The starting design was a nanobody that lay across strands, loops and helices of its target, an HxlR family transcriptional regulator from Mycobacteriales. The structures and binding effects described here were all computed, and none was measured.

Target sequence: MNSHCEPFVADCQLRLATDLVAHAWDPVVLSALRAGPRRRRELLAGIGGISDKVFSQALTRLRASGLIDRADDNARGVIYQLTDLGASLANGPLAALAQWAAENGNAVRTAQEHYSSRAAASGERLVASTARK

Starting nanobody: EVQLVESGGGLVQPGGSLRLSCAASDYISSFNWMGWYRQAPGKGREFVAAIYRSGITLYADSVKGRFTISRDNSKNTVYLQMNSLRAEDTAVYYCAAYRTTDGYKTYWGQGTQVTVSS

The predicted pose of the binder on its target:
Amino acid sequence: MNSHCEPFVADCQLRLATDLVAHAWDPVVLSALRAGPRRRRELLAGIGGISDKVFSQALTRLRASGLIDRADDNARGVIYQLTDLGASLANGPLAALAQWAAENGNAVRTAQEHYSSRAAASGERLVASTARK
Amino acid sequence: EVQLVESGGGLVQPGGSLRLSCAASDYISSFNWMGWYRQAPGKGREFVAAIYRSGITLYADSVKGRFTISRDNSKNTVYLQMNSLRAEDTAVYYCAAYRTTDGYKTYWGQGTQVTVSS
Repeated sequence: MNSHCEPFVADCQLRLATDLVAHAWDPVVLSALRAGPRRRRELLAGIGGISDKVFSQALTRLRASGLIDRADDNARGVIYQLTDLGASLANGPLAALAQWAAENGNAVRTAQEHYSSRAAASGERLVASTARK
Repeated sequence: EVQLVESGGGLVQPGGSLRLSCAASDYISSFNWMGWYRQAPGKGREFVAAIYRSGITLYADSVKGRFTISRDNSKNTVYLQMNSLRAEDTAVYYCAAYRTTDGYKTYWGQGTQVTVSS
């Protein structure tokens, strides 16, 4: 019995998945760890553009979801790395999403620009731009 | 105590191939992942490849498409097939095994030298 989800089980499962990476930096951290385990400083520096506080929050959420763990490596000290679950997510769905974005990002950007031009010409206010940096 | 013993290193010409083996003293299925790191003289130890208990593999960008990690549970051995070798692949290659039940501990082998030169 699938009592975990409301009707439209596919919508429920998709929402569960997107909630796991709803914060914008979480999938970026997971993707960075596909290149192997990293010390905190190495991971932070390699990502770039993220504050230490936001990065710490991302690490906490990802550990809480069982997607990464923090390990003691005698040769390298404390490191972060993908769990088996995290590796399946990063190498599967996230890799596919990144590939789709690489292939289709220009088309999306073009459509957004065209819509913005038409909205401005017609006097429609475009709500959308990201206020977050 | 877990022991990892690497073998299969050697001298090879650019474009050549080598296959490294890592025999474990414990069942390899008991580790969350096993894999390979390498260290060139004067440099830090760098991740090469890992295979997770589930069979999922990860590779460093510098070796993708050229190296393949695999395992044989019946022989308690993990392999690294290295093709299209380049001079920058010259390093000591270390087997590593990671297990959460041992307190999130990584075990290391003693290393095997791989030298790629003409």

We number each chain sequentially, without an antibody numbering scheme. The binder's CDR2 sat against the target's L82 and T83 and the helix running from D84 to N91. CDR3 met the strand residues D69, A71 and Q81, and W33 in CDR1 also hydrogen-bonded to the target's Q81. The framework joined in, with F47 against the target's A35, G36 and P37, and Y37, R45 and W108 around its D73, A75 and R76.

Each step modified the best design so far, which we'll call the baseline.

## Step 1: I56N

With I56N in CDR2, predicted association with the target was strongly disfavored relative to the baseline. The isoleucine had rested on the target's helix at A87 and S88. The more polar asparagine may have covered that patch less well here, but the variant had no reliable pose to inspect.

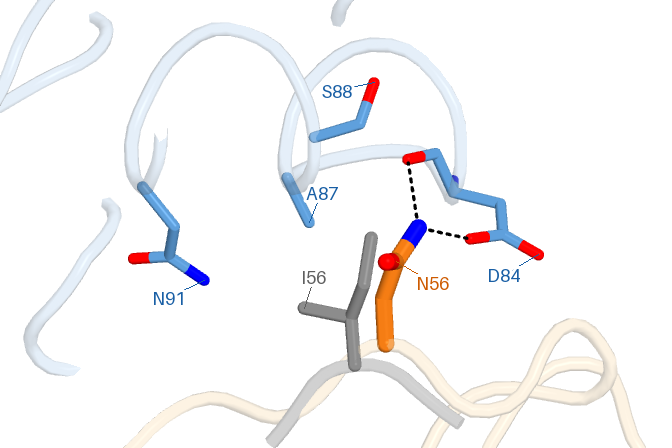
I56N by the target's D84, A87, S88 and N91, with the old side chain gray, the new one orange and target residues blue. Throughout, dashed lines are the polar contacts of just the one model drawn; the text goes by what most predictions agree on, which may be fewer bonds.

## Step 2: S54K

Next came S54K, also in CDR2: a probable large impairment. Serine had hydrogen-bonded to the target's D84 through both backbone and side chain. Lysine might seem a natural partner for aspartate, but no convincing complex emerged, perhaps because a long side chain could not reproduce that close fit.

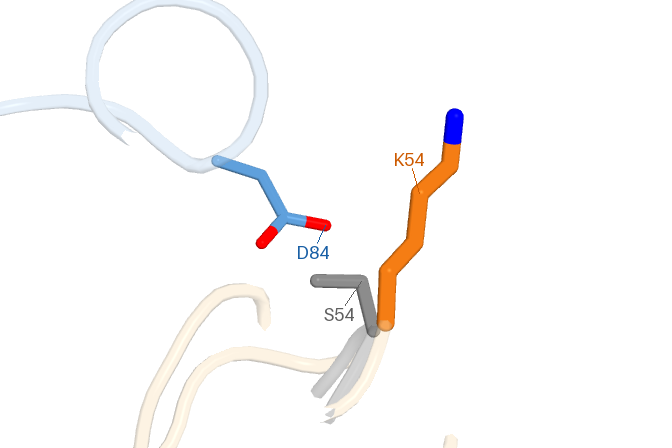
S54K next to the target's D84.

## Step 3: Y98N and Y104H

In silico, pairing Y98N with Y104H in CDR3 sharply lowered affinity. Y98 had hydrogen-bonded to the target's D69 and Q81 and packed against both and A71, while Y104 leaned on D69. Shrinking both plausibly stripped cover from these strands, though the binder's placement became uncertain and we cannot divide the blame.

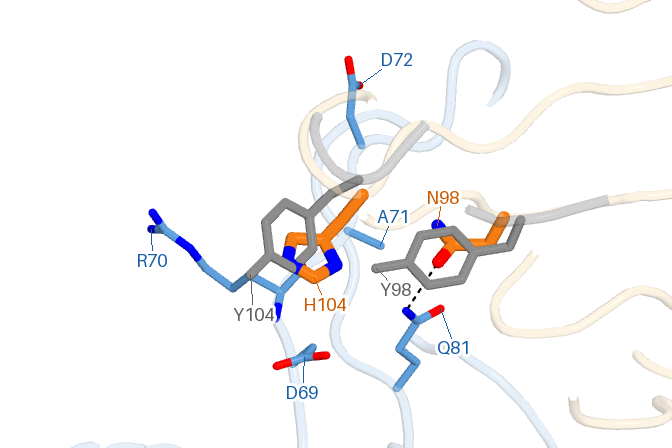
Y98N and Y104H among the target's D69, R70, A71, D72 and Q81.

## Step 4: Y52F

For the binder carrying Y52F, computed association was far less favorable than for the baseline. This CDR2 tyrosine had packed along the target's L82, T83, D84 and A87, hydrogen-bonding to the L82 backbone. Phenylalanine lacks the hydroxyl, and the model could no longer place the binder reliably, so this baseline may have depended on that bond.

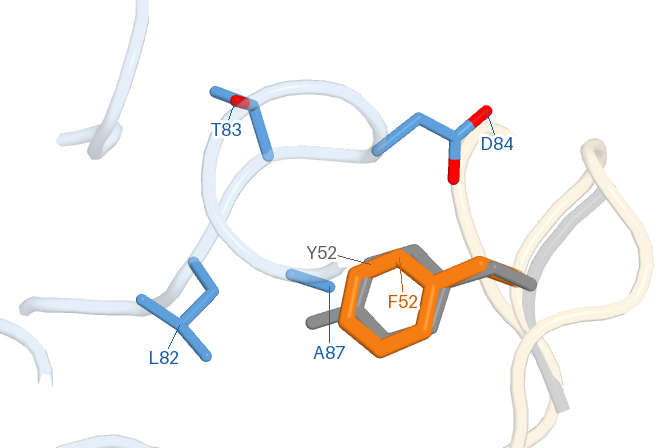
Y52F against the target's L82, T83, D84 and A87.

## Step 5: Y98A

Y98A, made alone, was a probable major setback. A methyl group could supply neither tyrosine's hydrogen bonds to the target's D69 and Q81 nor its broad packing across them and A71. No dependable pose remained, suggesting that this tyrosine anchored CDR3.

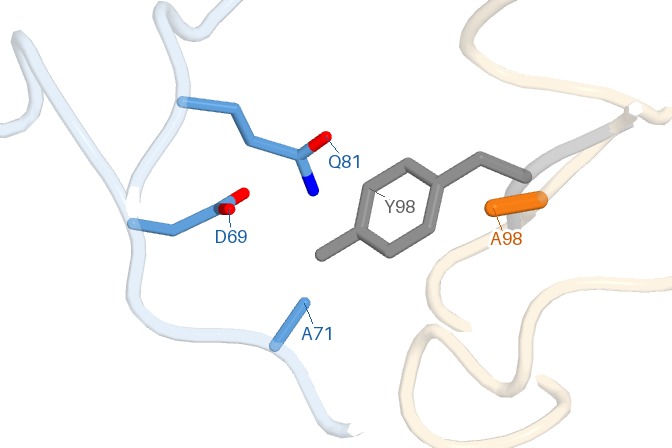
Y98A, laid onto the earlier design's pose, with the target's D69, A71 and Q81.

## Step 6: W33N and Y52Q

Together, W33N and Y52Q were expected to weaken binding greatly. The binder gave up the tryptophan bonded to the target's Q81 and the tyrosine lying along L82 to A87. Amides can hydrogen-bond but offer no broad ring surface. That may be why no clear pose formed, although either replacement could have been responsible.

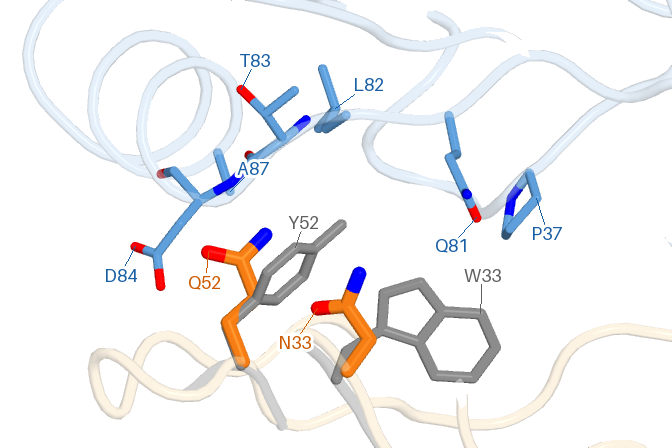
W33N and Y52Q, overlaid on the earlier pose, near the target's P37, Q81, L82, T83, D84 and A87.

## Step 7: Y104W

With Y104W, modelled association fell far below the baseline's. Tyrosine had packed on the target's D69, and a larger ring may have been awkward beside that charged strand. With no trustworthy pose, we cannot tell whether it clashed.

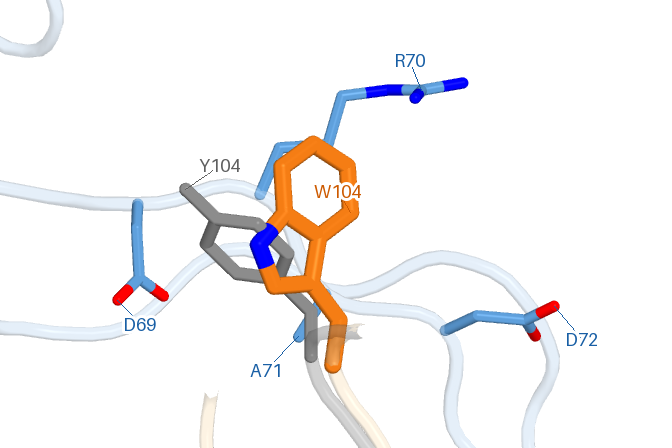
Y104W, placed on the earlier pose, beside the target's D69, R70, A71 and D72.

## Step 8: Y104K

Y104K was a probable improvement. Where tyrosine had leaned on the target's D69, lysine hydrogen-bonded to the backbone of R70 and packed on A71. A slender, flexible chain ending in a hydrogen-bond donor plausibly suited this strand, with its acidic D69 and D72.

The predicted gain came even though the lysine lay near the target's like-charged R63 and the binder's W108 stopped packing on D73. This design became the baseline.

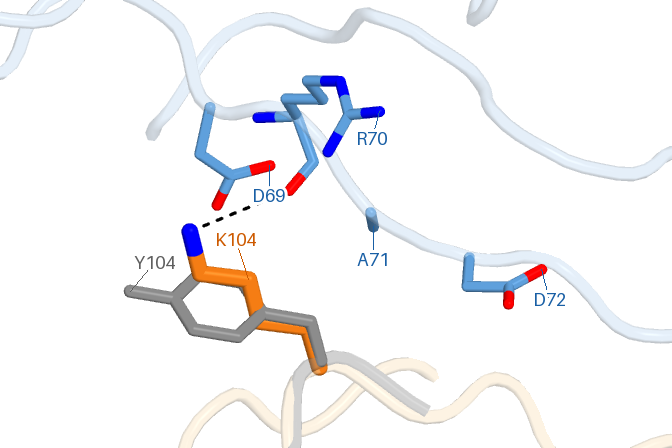
Y104K alongside the target's D69, R70, A71 and D72.

## Step 9: Y52F with K104 present

In silico, Y52F now left affinity about unchanged. Phenylalanine lost the bond to the target's L82 backbone but kept the packing from L82 to A87. Elsewhere, the binder's L58 gained contact with L82, and its K104 formed a salt bridge with D69 while Y98 stopped packing there.

Compare step 4: the same replacement was tolerated once K104 was present, perhaps because CDR3 held the pose more firmly. The baseline kept Y52.

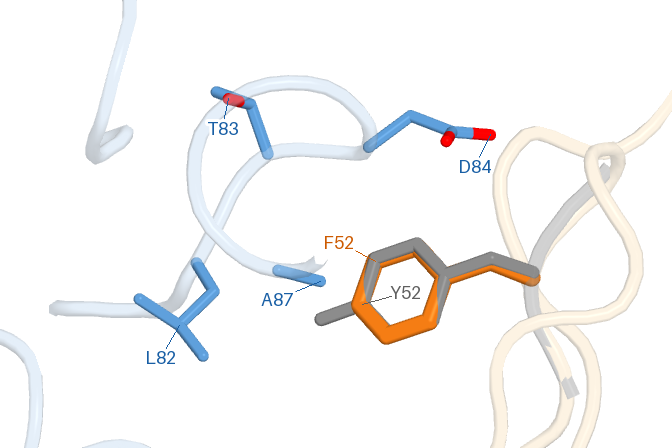
Y52F over the target's L82, T83, D84 and A87.

## Step 10: R53N and I56K

For the binder carrying R53N and I56K in CDR2, predicted association was heavily disfavored. R53 had only grazed the target's D84, and I56 had packed on A87 and S88. The pair moved a positive charge from near an aspartate to an uncharged patch, a possible mismatch, but the pose was unresolved and neither replacement was tested alone.

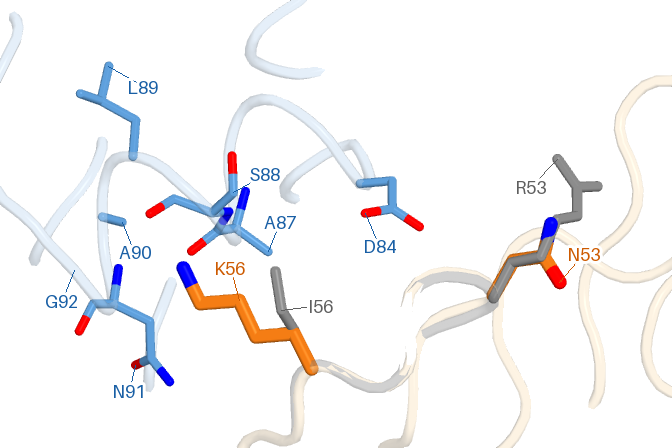
R53N and I56K, superimposed on the earlier pose, with the target's D84 and A87 through G92.

## Step 11: N32L and Y98Q

N32L with Y98Q was a probable severe impairment. N32, in CDR1, had made only glancing contact with the target's D84, whereas Y98 had bonded to D69 and Q81. No credible complex emerged. Given step 5, losing the tyrosine was the likelier cause, though the leucine may have contributed.

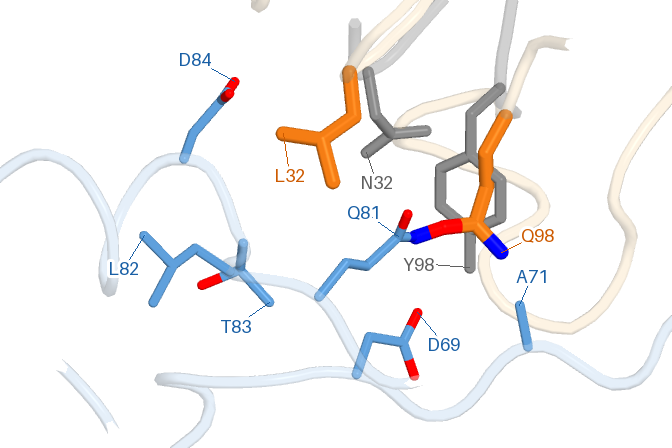
N32L and Y98Q near the target's D69, A71 and Q81 through D84.

## Step 12: N32T and I56N

Combining N32T with I56N raised the computed affinity. Threonine brushed the target's D84 much as asparagine had, and N56 packed on A87 and S88 as isoleucine had. The binder's L58 gained packing on L82, while Y98 lost its packing on D69.

These small shifts do not clearly explain the gain, and neither replacement can take sole credit. Still, I56N had fared badly in step 1, so its effect evidently depended on the rest of the binder. Both replacements joined K104 in the baseline.

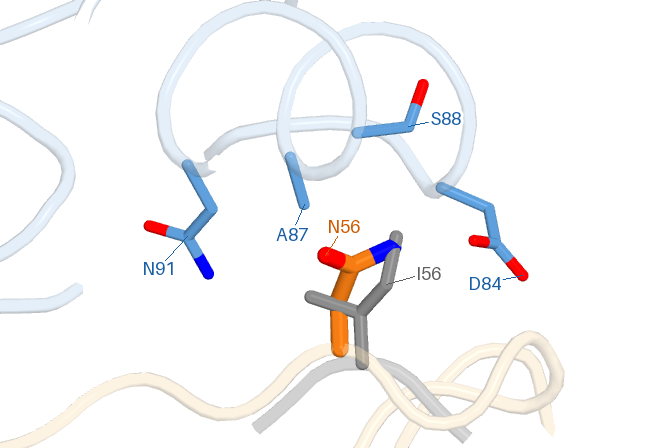
I56N beside the target's D84, A87, S88 and N91.

## Step 13: N56G and Y98R

With N56G and Y98R, expected association was far weaker than the baseline's. Glycine removed the side chain resting on the target's A87 and S88. Arginine could in principle pair with D69, but might not replace the tyrosine's fit against A71 and Q81. The binder had no well-defined placement, and the two effects could not be separated.

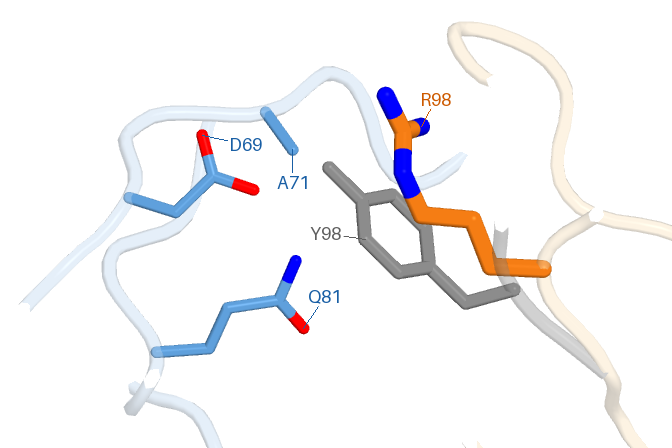
Y98R, set onto the earlier pose, with the target's D69, A71 and Q81.

## Step 14: K104Y

K104Y, restoring the original residue, was a probable large loss. It removed the lysine that hydrogen-bonded to the target's R70 backbone, and the pose became unreliable. T32 and N56 thus appeared to work only with K104 in place.

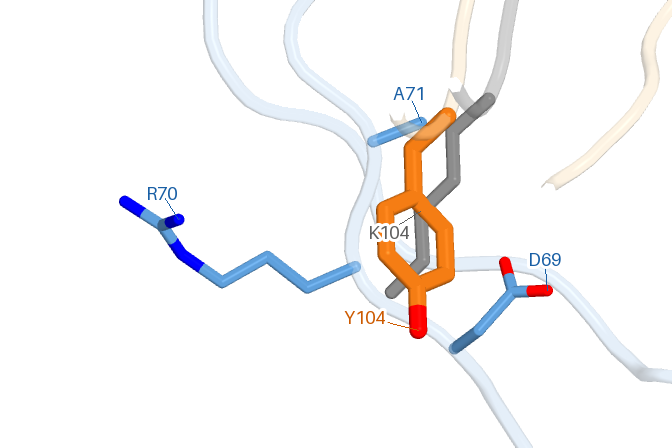
K104Y near the target's D69, R70 and A71.

## Step 15: L58F

In silico, L58F in CDR2 lowered affinity. Leucine had packed on the target's R34 and L82, and phenylalanine additionally reached A87 and N91. The binder's N56 gained a hydrogen bond to N91 but left S88, and T57 lost its backbone bond to N91. The larger ring seemed to gain contact by disturbing its neighbors, and the baseline kept L58.

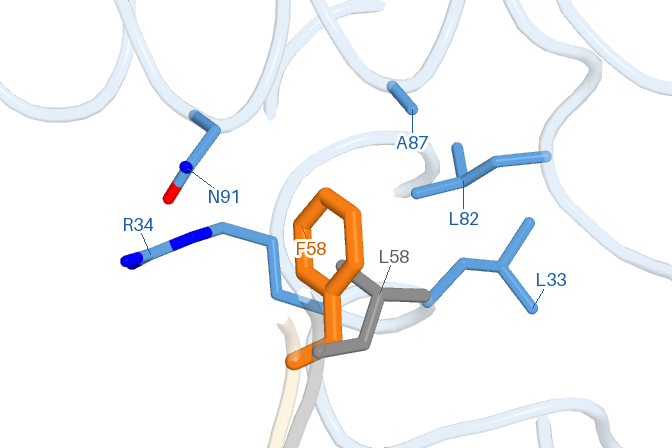
L58F among the target's L33, R34, L82, A87 and N91.

## The final design and what the target wants

The best design came from step 12 and carried N32T, I56N and Y104K. It was predicted to bind far better than the start, with moderate confidence in its modelled interface.

Final nanobody: EVQLVESGGGLVQPGGSLRLSCAASDYISSFTWMGWYRQAPGKGREFVAAIYRSGNTLYADSVKGRFTISRDNSKNTVYLQMNSLRAEDTAVYYCAAYRTTDGKKTYWGQGTQVTVSS

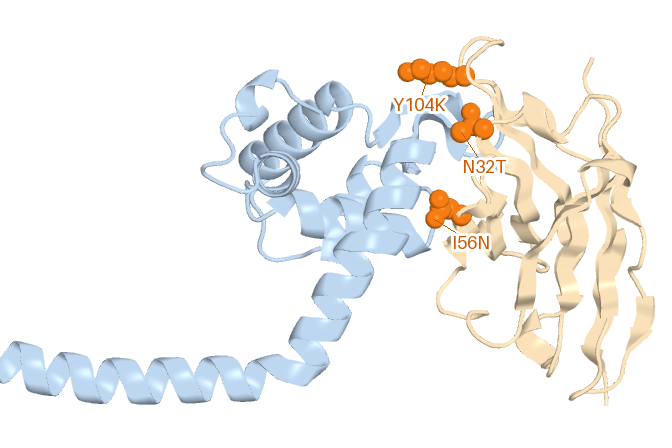
The final complex, with the target pale blue, the binder pale orange and side chains that differ from the start as orange spheres.

Along the target's strands, the predictions favored lysine at binder position 104, bonded to the R70 backbone, and tyrosine at 98, bridging D69 and Q81. Every design that replaced Y98 fared much worse.

Toward the target's helix, they favored an aromatic ring at 52, its hydroxyl dispensable with K104 present, and a small hydrogen-bonding serine at 54 facing D84. Leucine at 58 fitted against R34 and L82, leaving the binder's T57 bonded to N91. Asparagine at 56 was favored in company with T32 and K104. The binder's W33 and framework contacts, including F47, persisted but were never tested singly.

The predictions argued against aromatic rings at 104, lysine at 54 and extra bulk at 58. They also cautioned against judging a replacement in only one background, since Y52F and I56N each fared differently as the rest of the binder changed.